The binder lies across a patch of its target built from one helix, the loop leading into it, two strands and the loops beside them. Two features stand out: a crowd of arginines, which carry positive charge, and greasy leucines and isoleucines between them. The target is a probable chorismate pyruvate-lyase from *Marinomonas*, an enzyme type that makes 4-hydroxybenzoate from chorismate. Nothing here was measured at the bench: structures and outcomes alike are computed.

The target reads: MTLLNKNAARQFDYEWHALSCVNRQQIPSNILPWVSTPDSLTAKLQQAGSFKVEVISDYIGLPTQRERNRLNLHAREQARIRTVLLYCNHHVVIYGRSIIPLRSLRGHWRCLSKLADKPLGGYLFKNKQLSRSPIEVTQLPAGLMQNTEESLWARRSIFYGYGPGILVNEAFYPTIGQL

The binder, a helical minibinder, starts as: QSEKLEELFEEYDEALDEMEKKQEPLFDQLDELEEKKNELEAKGEKLSEEEKERLKEVIAQIDELMKEFNEQNKEVEKVMSKIEKQIEEEEALQ

The two are predicted to dock like this:
């Protein structure tokens, strides 16, 4: 070990690049607005249609080594790890994986771990003074994500507040391009 | 904000601190087992039959230790969830 979760947790363990450094023509034109928006994805999805969150897993464990490195966590530092599917108009549009270090859950961030059916992004953006890392992107291998055989574009960023912050990964299903 | 909310926040932090303290010796034990596993695996085809059996035993010990981590983490999740519910109830009174 040193990981408490297994191979499924490595879905986002690829090489990431700052969005500002990527040729944006490589990203499909109907996906790019969603990948590049600085605004709440949750809010934009709610404006686009009926919205639903399905929680796939939500547990305390060790993030992957790459996730720990990105958040500058200690080797033994555990996190609340939450994976979800976001639906719009009854179609899955986003696969999300959030890493919430237990150190970050102290203080004002505690309620974020309890938003099972509620949109996480809406709460994050209501708290003004929110600081965010630059958006990074990657293209995930085909067949990696559930509910599709296609390669998916993904983004990540860190939301700063208390402690090391919160790492949020989002993989975009092609269905989001039809909104 | 109320003194009750501050007490609940402290209770939450103490639960996390207690979990971390309780798990330090488990992490120490896991590090030792992983080191033994890596040493045996590095031998590859050179493993004797006794060493292959020991590798299986080390893997089984790691699996058992991981179950202990998971059980403890689930108990902490229950404690944290209870406190989080109390915080929500207290905030609704504000």
């Amino acid at each position: 070990m040193t990981l408490l979760n297994k191979n499924a947790a490595r879905q986002f363990d690829y090489e990431w690049h700052a969005l500002s450094c990527v040729n944006r023509q490589q990203i499909p034109s109907n996906i790019l607005p969603w990948v590049s928006t600085p605004d709440s994805l949750t809010a934009k999805l709610q404006q686009a249609g009926s919205f639903k969150v399905e929680v796939i897993s939500d547990y305390i464990g060790l993030p992957t080594q790459r996730e720990r490195n990105r958040l500058n966590l200690h080797a033994r530092e555990q996190a609340r790890i939450r994976t979800v599917l976001l639906y719009c108009n009854h179609h899955v549009v986003i696969y999300g994986r959030s890493i919430i270090p237990l150190r970050s859950l102290r203080g004002h961030w505690r309620c974020l771990s309890k938003l099972a059916d509620k949109p996480l992004g809406g709460y994050l953006f209501k708290n003004k003074q929110l600081s965010r890392s630059p958006i990074e992107v990657t293209q995930l291998p085909a067949g990696l994500m559930q509910n599709t055989e296609e390669s998916l574009w993904a983004r990540r960023s860190i939301f700063y507040g208390y402690g090391p912050g919160i790492l949020v990964n989002e993989a975009f299903y092609p269905t989001i391009g039809q909104l | 904000q109320s003194e009750k909310l501050e007490e609940l926040f402290e209770e939450y932090d103490e639960a996390l601190d207690e979990m971390e303290k309780k798990q330090e010796p488990l992490f120490d034990q896991l590090d030792e087992l992983e080191e033994k596993k890596n040493e045996l695996e590095a031998k590859g085809e050179k493993l004797s039959e006794e060493e292959k059996e020991r590798l299986k035993e080390v893997i089984a010990q790691i699996d058992e230790l991981m179950k202990e981590f998971n059980e403890q983490n689930k108990e902490v999740e229950k404690v944290m969830s209870k406190i989080e519910k109390q915080i929500e109830e207290e905030e609704a009174l504000q």

In this starting design, acids on the binder's first helix meet arginines: D13 pairs with the target's R110, D17 with R106, and D28 and D31 with R76. Between them, L16 and M19 cover the target's L102. On the second helix, N73 and M80 sit on I60, and E84 lies against K114. What can be changed?

## E20F/F27W

Is E20F/F27W an upgrade over the current lead, here the starting design, for binding? No, it's a large predicted downgrade, and the lead stays. E20 grazes the target's R106, and F27 lies on R76. With both changed, the model no longer places the binder with confidence, so there are no new contacts to read. Swapping an acid for a greasy ring among arginines may hurt, but the pair doesn't say which mutation is to blame.

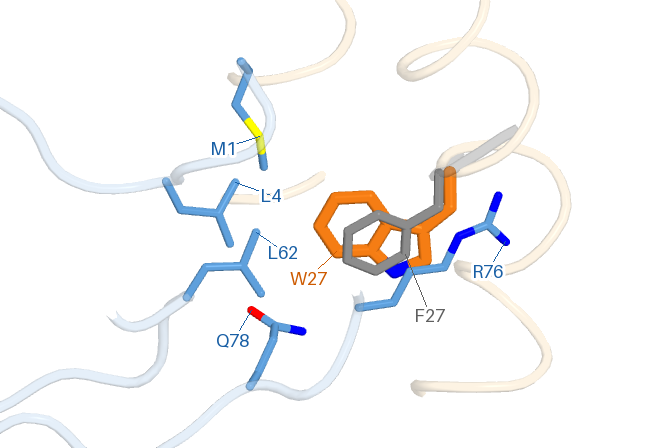
F27W, laid onto the earlier design's pose, with the target's M1, L4, L62, R76 and Q78; old side chain gray, new one orange, target residues blue. These views use one predicted model apiece and draw its polar contacts as dashes; only those that persist from model to model count as bonds in the text.

## D13F/I62M/M80A

Does the D13F/I62M/M80A design bind the target less well than the current lead? No, about as well, by prediction; the lead is kept. D13 gives up its salt bridge with R110, and F13 lies on R103 and R106 instead. A80 leaves I60 for W109, while residue 62 touches nothing steadily either way. The pose shifts: D17 loses its salt bridge with R106, but E6 gains one there. Perhaps that exchange of charge contacts helps even things out.

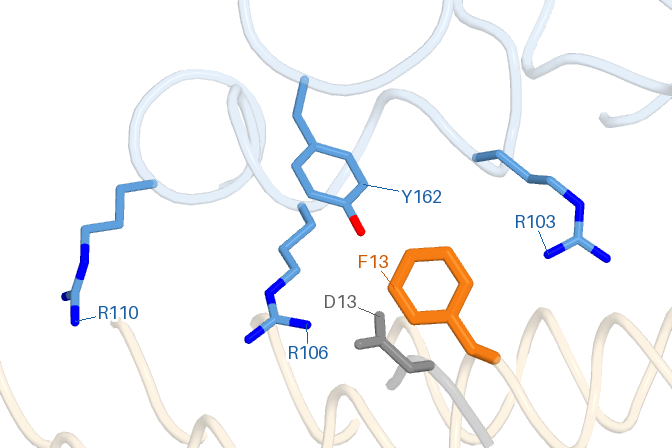
D13F beside the target's R103, R106, R110 and Y162.

## D13M/E34D/E88K

If the budget covers only designs that improve binding, does D13M/E34D/E88K qualify? It doesn't; predicted binding goes down, and the lead stands. M13 rests on R103 but has no charge to replace D13's salt bridge with R110. D34 gains a contact with L3, and K88 loses E88's slight touch on K114, where two positive charges would repel. The pose moves, and D17's bridge to R106 goes too. Lost charge pairing is a plausible reason, though E77 gains a salt bridge with R80.

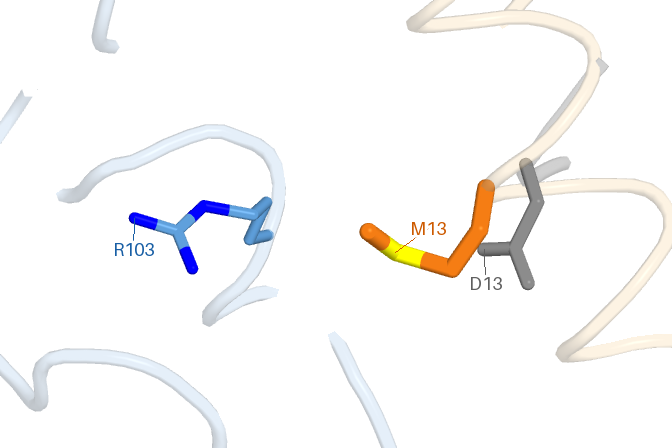
D13M next to the target's R103, with the old binder laid onto the new pose.

## D13N/F27Y/E84Q

Would the D13N/F27Y/E84Q design be preferred over the current lead for engaging the target? No; neither is predicted to bind better, so the lead remains. N13 is uncharged and only grazes R106. Y27 swaps R76 for the target's H74 and E77. Q84 leaves K114, hydrogen-bonds to R110 and also lies against C111. The new polar contact may offset some of the lost charge pairing, which includes D28's bridge to R76.

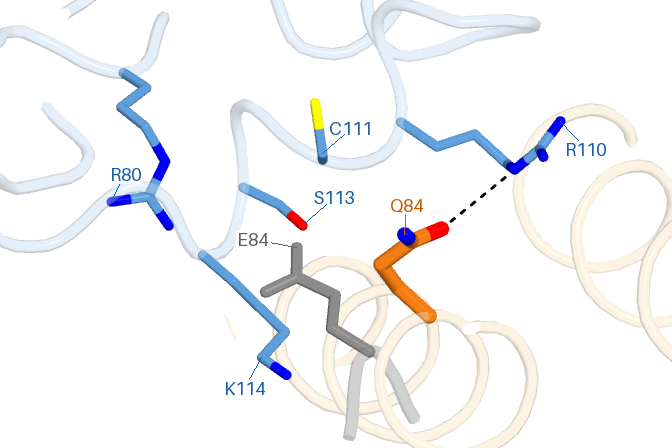
E84Q among the target's R80, R110, C111, S113 and K114.

## F27Y/N73Y

Weaker or stronger: the binder with F27Y/N73Y? Weaker, and by a wide predicted margin; the lead is unchanged. N73 is a compact residue that hydrogen-bonds to the backbone of I60 and to Q78 while resting on I60. With tyrosines at both positions, no trustworthy placement emerges. F27Y has just appeared in a design that held level, so the bulk of Y73 is the likelier problem, though no variant tests it alone.

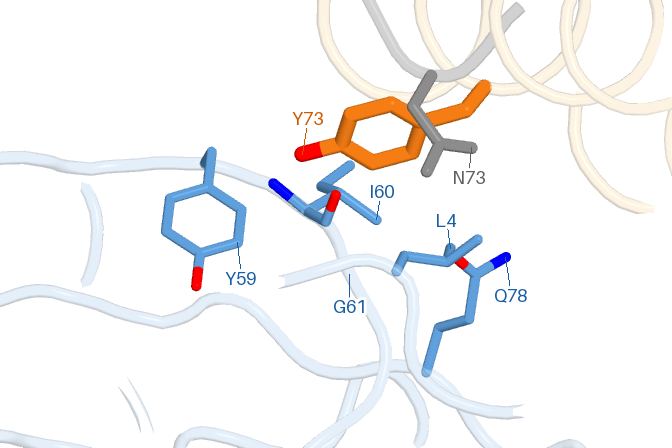
N73Y, laid onto the earlier design's pose, with the target's L4, Y59, I60, G61 and Q78.

## Y12D/E84D

Is Y12D/E84D an upgrade over the current lead? No, it's a predicted downgrade, and the lead holds. Y12 covers L105; D12 merely brushes R110. D84 keeps its contact with K114 and adds a hydrogen bond to S113, so the visible loss is elsewhere: L16 and M19 both come off L102. A short, charged side chain is a poor substitute for an aromatic ring over leucine, which probably contributes.

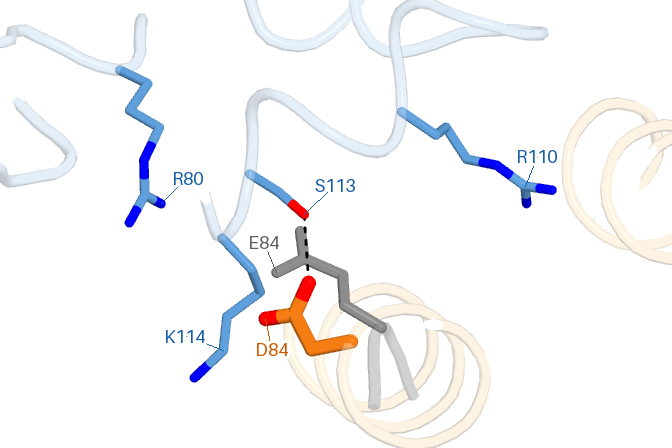
E84D with the target's R80, R110, S113 and K114.

## D13E/L16F/E34M

Does the D13E/L16F/E34M design bind less well than the current lead? Yes, less well, the model predicts, and the lead stays put. E13 is still an acid, but its salt bridge moves from R110 to R106, and D17 loses its own bridge to R106. F16 keeps L102 but lets go of R106. M34, like E34, has no steady contact. Two acids may now be competing for one arginine while another goes unpaired.

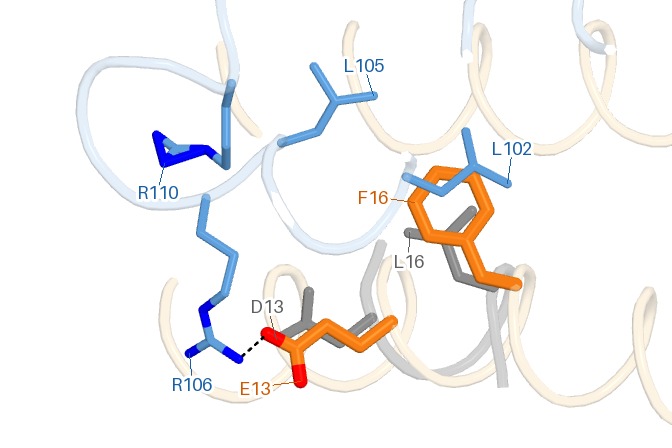
D13E and L16F around the target's L102, L105, R106 and R110.

## F9V/D17Y/L30R

With money only for improvements, would you make F9V/D17Y/L30R? It doesn't qualify; binding is predicted to drop, and the lead is retained. V9, smaller than F9, only skims R106 and R110. Y17 has no steady contact where D17 paired with R106. R30 leaves M1 for a faint touch on L62. D13's bridge to R110 also goes, so lost acid–arginine pairing is a reasonable suspect, despite a new E77 bridge to R80.

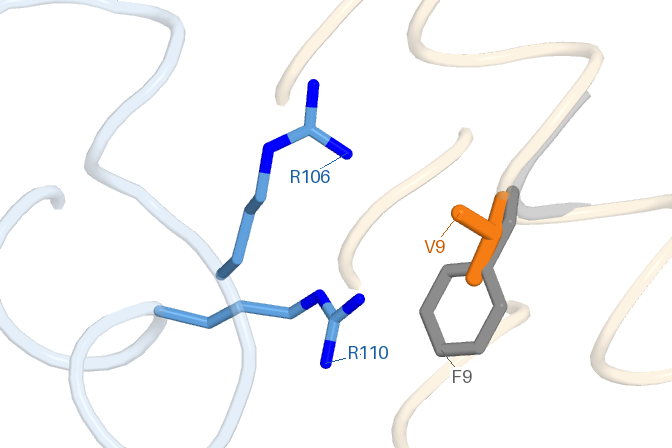
F9V near the target's R106 and R110, with the old binder laid onto the new pose.

## F9D/F27W/N70I

Would the F9D/F27W/N70I design be preferred over the current lead? Yes, it is predicted to bind better, and it becomes the new lead. D9 forms a salt bridge with R110, where F9 had only packed. W27 reaches L3, L62, R76 and Q78, where F27 met R76 alone. I70 matters little by contact, brushing M1 as N70 brushed L4. Y12 also gains a hydrogen bond to the backbone of L102. An added acid among arginines and a larger aromatic surface both fit the gain, but their shares can't be separated.

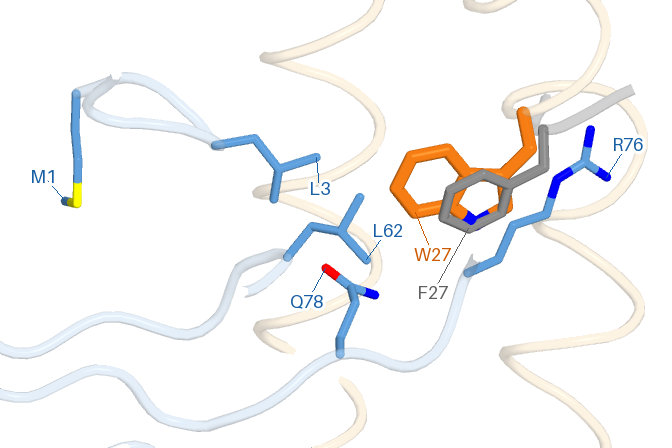
F27W with the target's M1, L3, L62, R76 and Q78.

## W27E/M66L

Weaker or stronger: the new lead with W27E/M66L? Much weaker, by prediction, so the lead is kept. W27 spans L3, L62, R76 and Q78, and M66 sits on L3. Afterwards the model has no reliable pose to offer. Glutamate could suit R76 but not the leucines, so losing the broad ring is the likely harm; M66L is a milder change, though not tested alone.

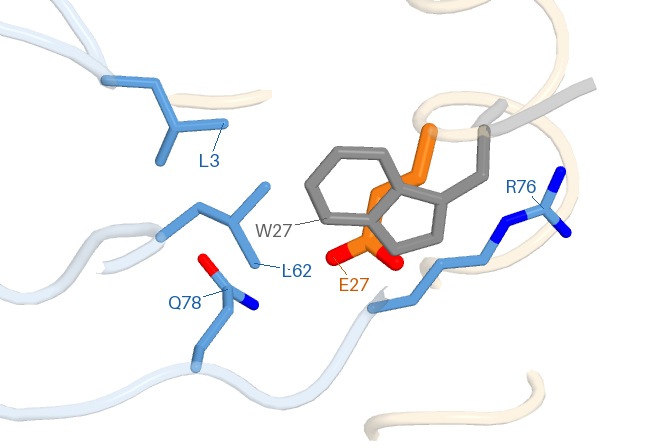
W27E, laid onto the earlier design's pose, with the target's L3, L62, R76 and Q78.

## K37E/E77L/E84K

Is K37E/E77L/E84K an upgrade over the current lead? No, it's a sideways move in the predictions, and the lead remains. E37 gains a salt bridge with K6. L77 still covers I60 but loses E77's bridge to R80. K84 stays against S113 and K114 without E84's hydrogen bond to S113. Bridges from D13, D17 and E20 to R103 vanish as well. The contacts alone don't explain why so much loss costs so little.

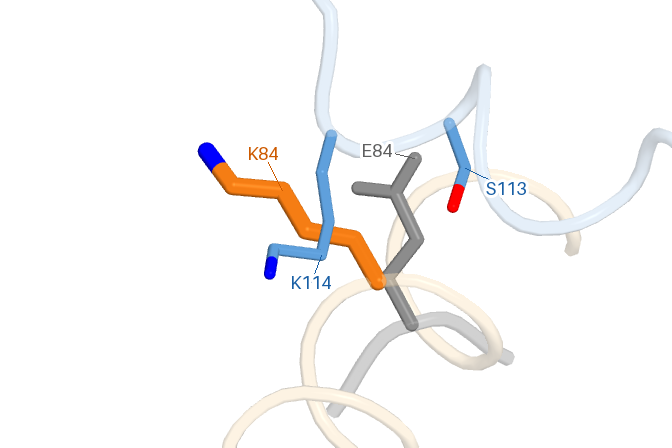
E84K beside the target's S113 and K114, with the old binder laid onto the new pose.

## D31E/M66Q

Does the D31E/M66Q design bind less well than the current lead? No, it is predicted to bind better, and it takes over as lead. E31 keeps the salt bridge with R76 that D31 made. Q66 loosens its hold, only grazing L3 and L4 where M66 packed on L3. The gains appear elsewhere: E84 now also touches R110, and E88 pairs with K114. Those acid contacts suit a basic surface, but neither mutation can be credited alone.

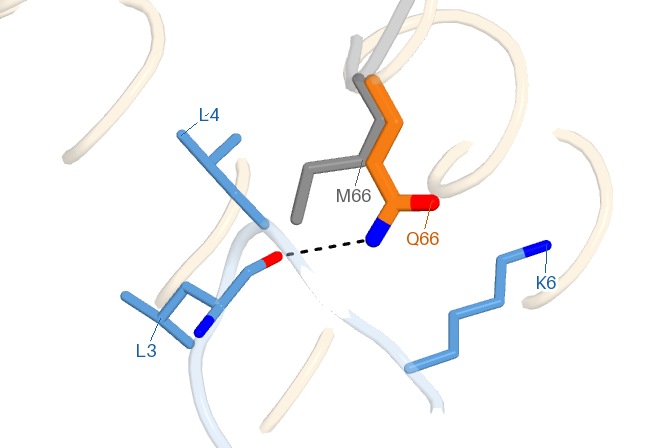
M66Q with the target's L3, L4 and K6.

## D63N/E84D

Only improvements are affordable: does D63N/E84D qualify? It doesn't; predicted binding is flat, and the lead carries on. Residue 63 has no steady contact before or after. D84 keeps R110 but lets go of K114, perhaps because aspartate is shorter than glutamate. D9 also comes off R106, and Y12 off L102 and L105, so the contacts suggest a loss that the overall prediction doesn't show.

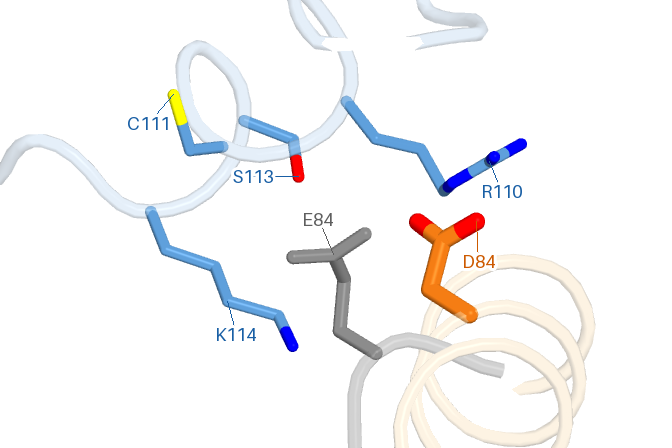
E84D with the target's R110, C111, S113 and K114.

## E20D/M80L/I83K

Would the E20D/M80L/I83K design be preferred over the current lead? No; neither is predicted to be better, and the lead stays. E20 pairs with R103, while the shorter D20 only brushes R76. L80 gives up M80's packing on L105 and R110 for light touches on I60 and L102. K83 loses I83's slight contact with R110. In the shifted pose, M19 lands on Q78 and L102 and L30 on L62, which may make up the difference.

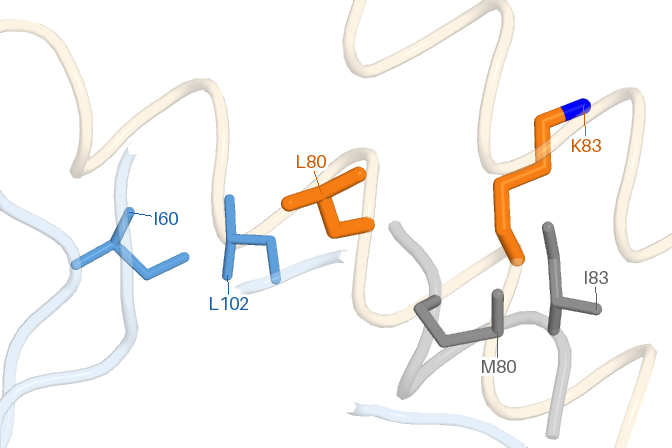
M80L and I83K near the target's I60 and L102, with the old binder laid onto the new pose.

## E24L/E31P

Weaker or stronger: the binder with E24L/E31P? Far weaker, by prediction, and the lead is not replaced. E24 and E31 both form salt bridges with R76. L24 turns to H74 instead, and P31 touches nothing steadily. D9 and Y12 lose contacts too. Two acids gone from one arginine is a likely cause, and proline, which fits poorly within a helix, may add to it.

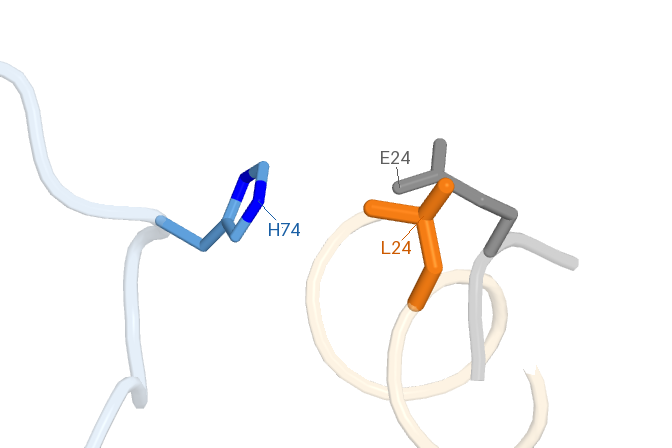
E24L beside the target's H74, with the old binder laid onto the new pose.

## What this target wants

The overall best is therefore the design carrying F9D/F27W/N70I and D31E/M66Q, predicted to be far better than the start.

The final design: QSEKLEELDEEYDEALDEMEKKQEPLWDQLEELEEKKNELEAKGEKLSEEEKERLKEVIAQIDELQKEFIEQNKEVEKVMSKIEKQIEEEEALQ

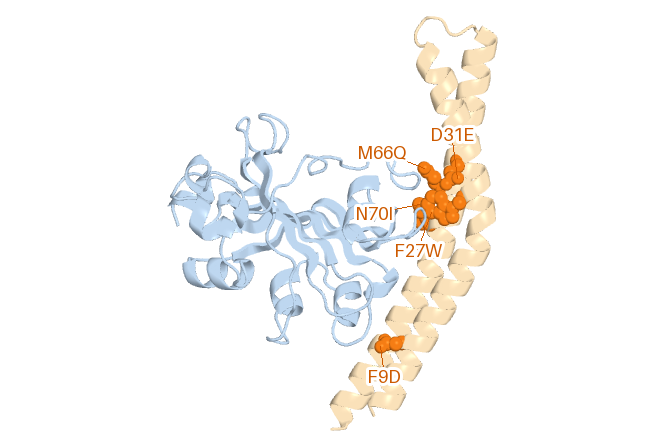
The whole complex, target pale blue and binder pale orange, with side chains that differ from the start as orange spheres.

So what do the predictions favor? Above all, acids facing arginines. On the first helix, D9, D13, D17 and E20 meet R103, R106 and R110, while E24, D28 and E31 gather around R76. On the second, E77 pairs with R80 and E88 with K114. Single positions can be forgiving: designs with D13F, D13N or E77L held level, though always with other mutations.

Between the charges, the surface wants grease and rings. L16 and Y12 cover L102, Y12 also covers L105, and a broad aromatic at 27 reaches L3 and L62. Position 73 appears to want a compact polar residue such as asparagine, beside I60 and Q78. Position 84 is tolerant: glutamine, lysine and aspartate each appeared in a design that held level, though aspartate also appeared in a weaker one.

What is best avoided? The predictions warn against losing the acids that face R76, putting proline at 31, placing a charge at 12 or 27, and crowding 73. Each warning comes from mutations made together, so each is a strong hint, not a proven rule.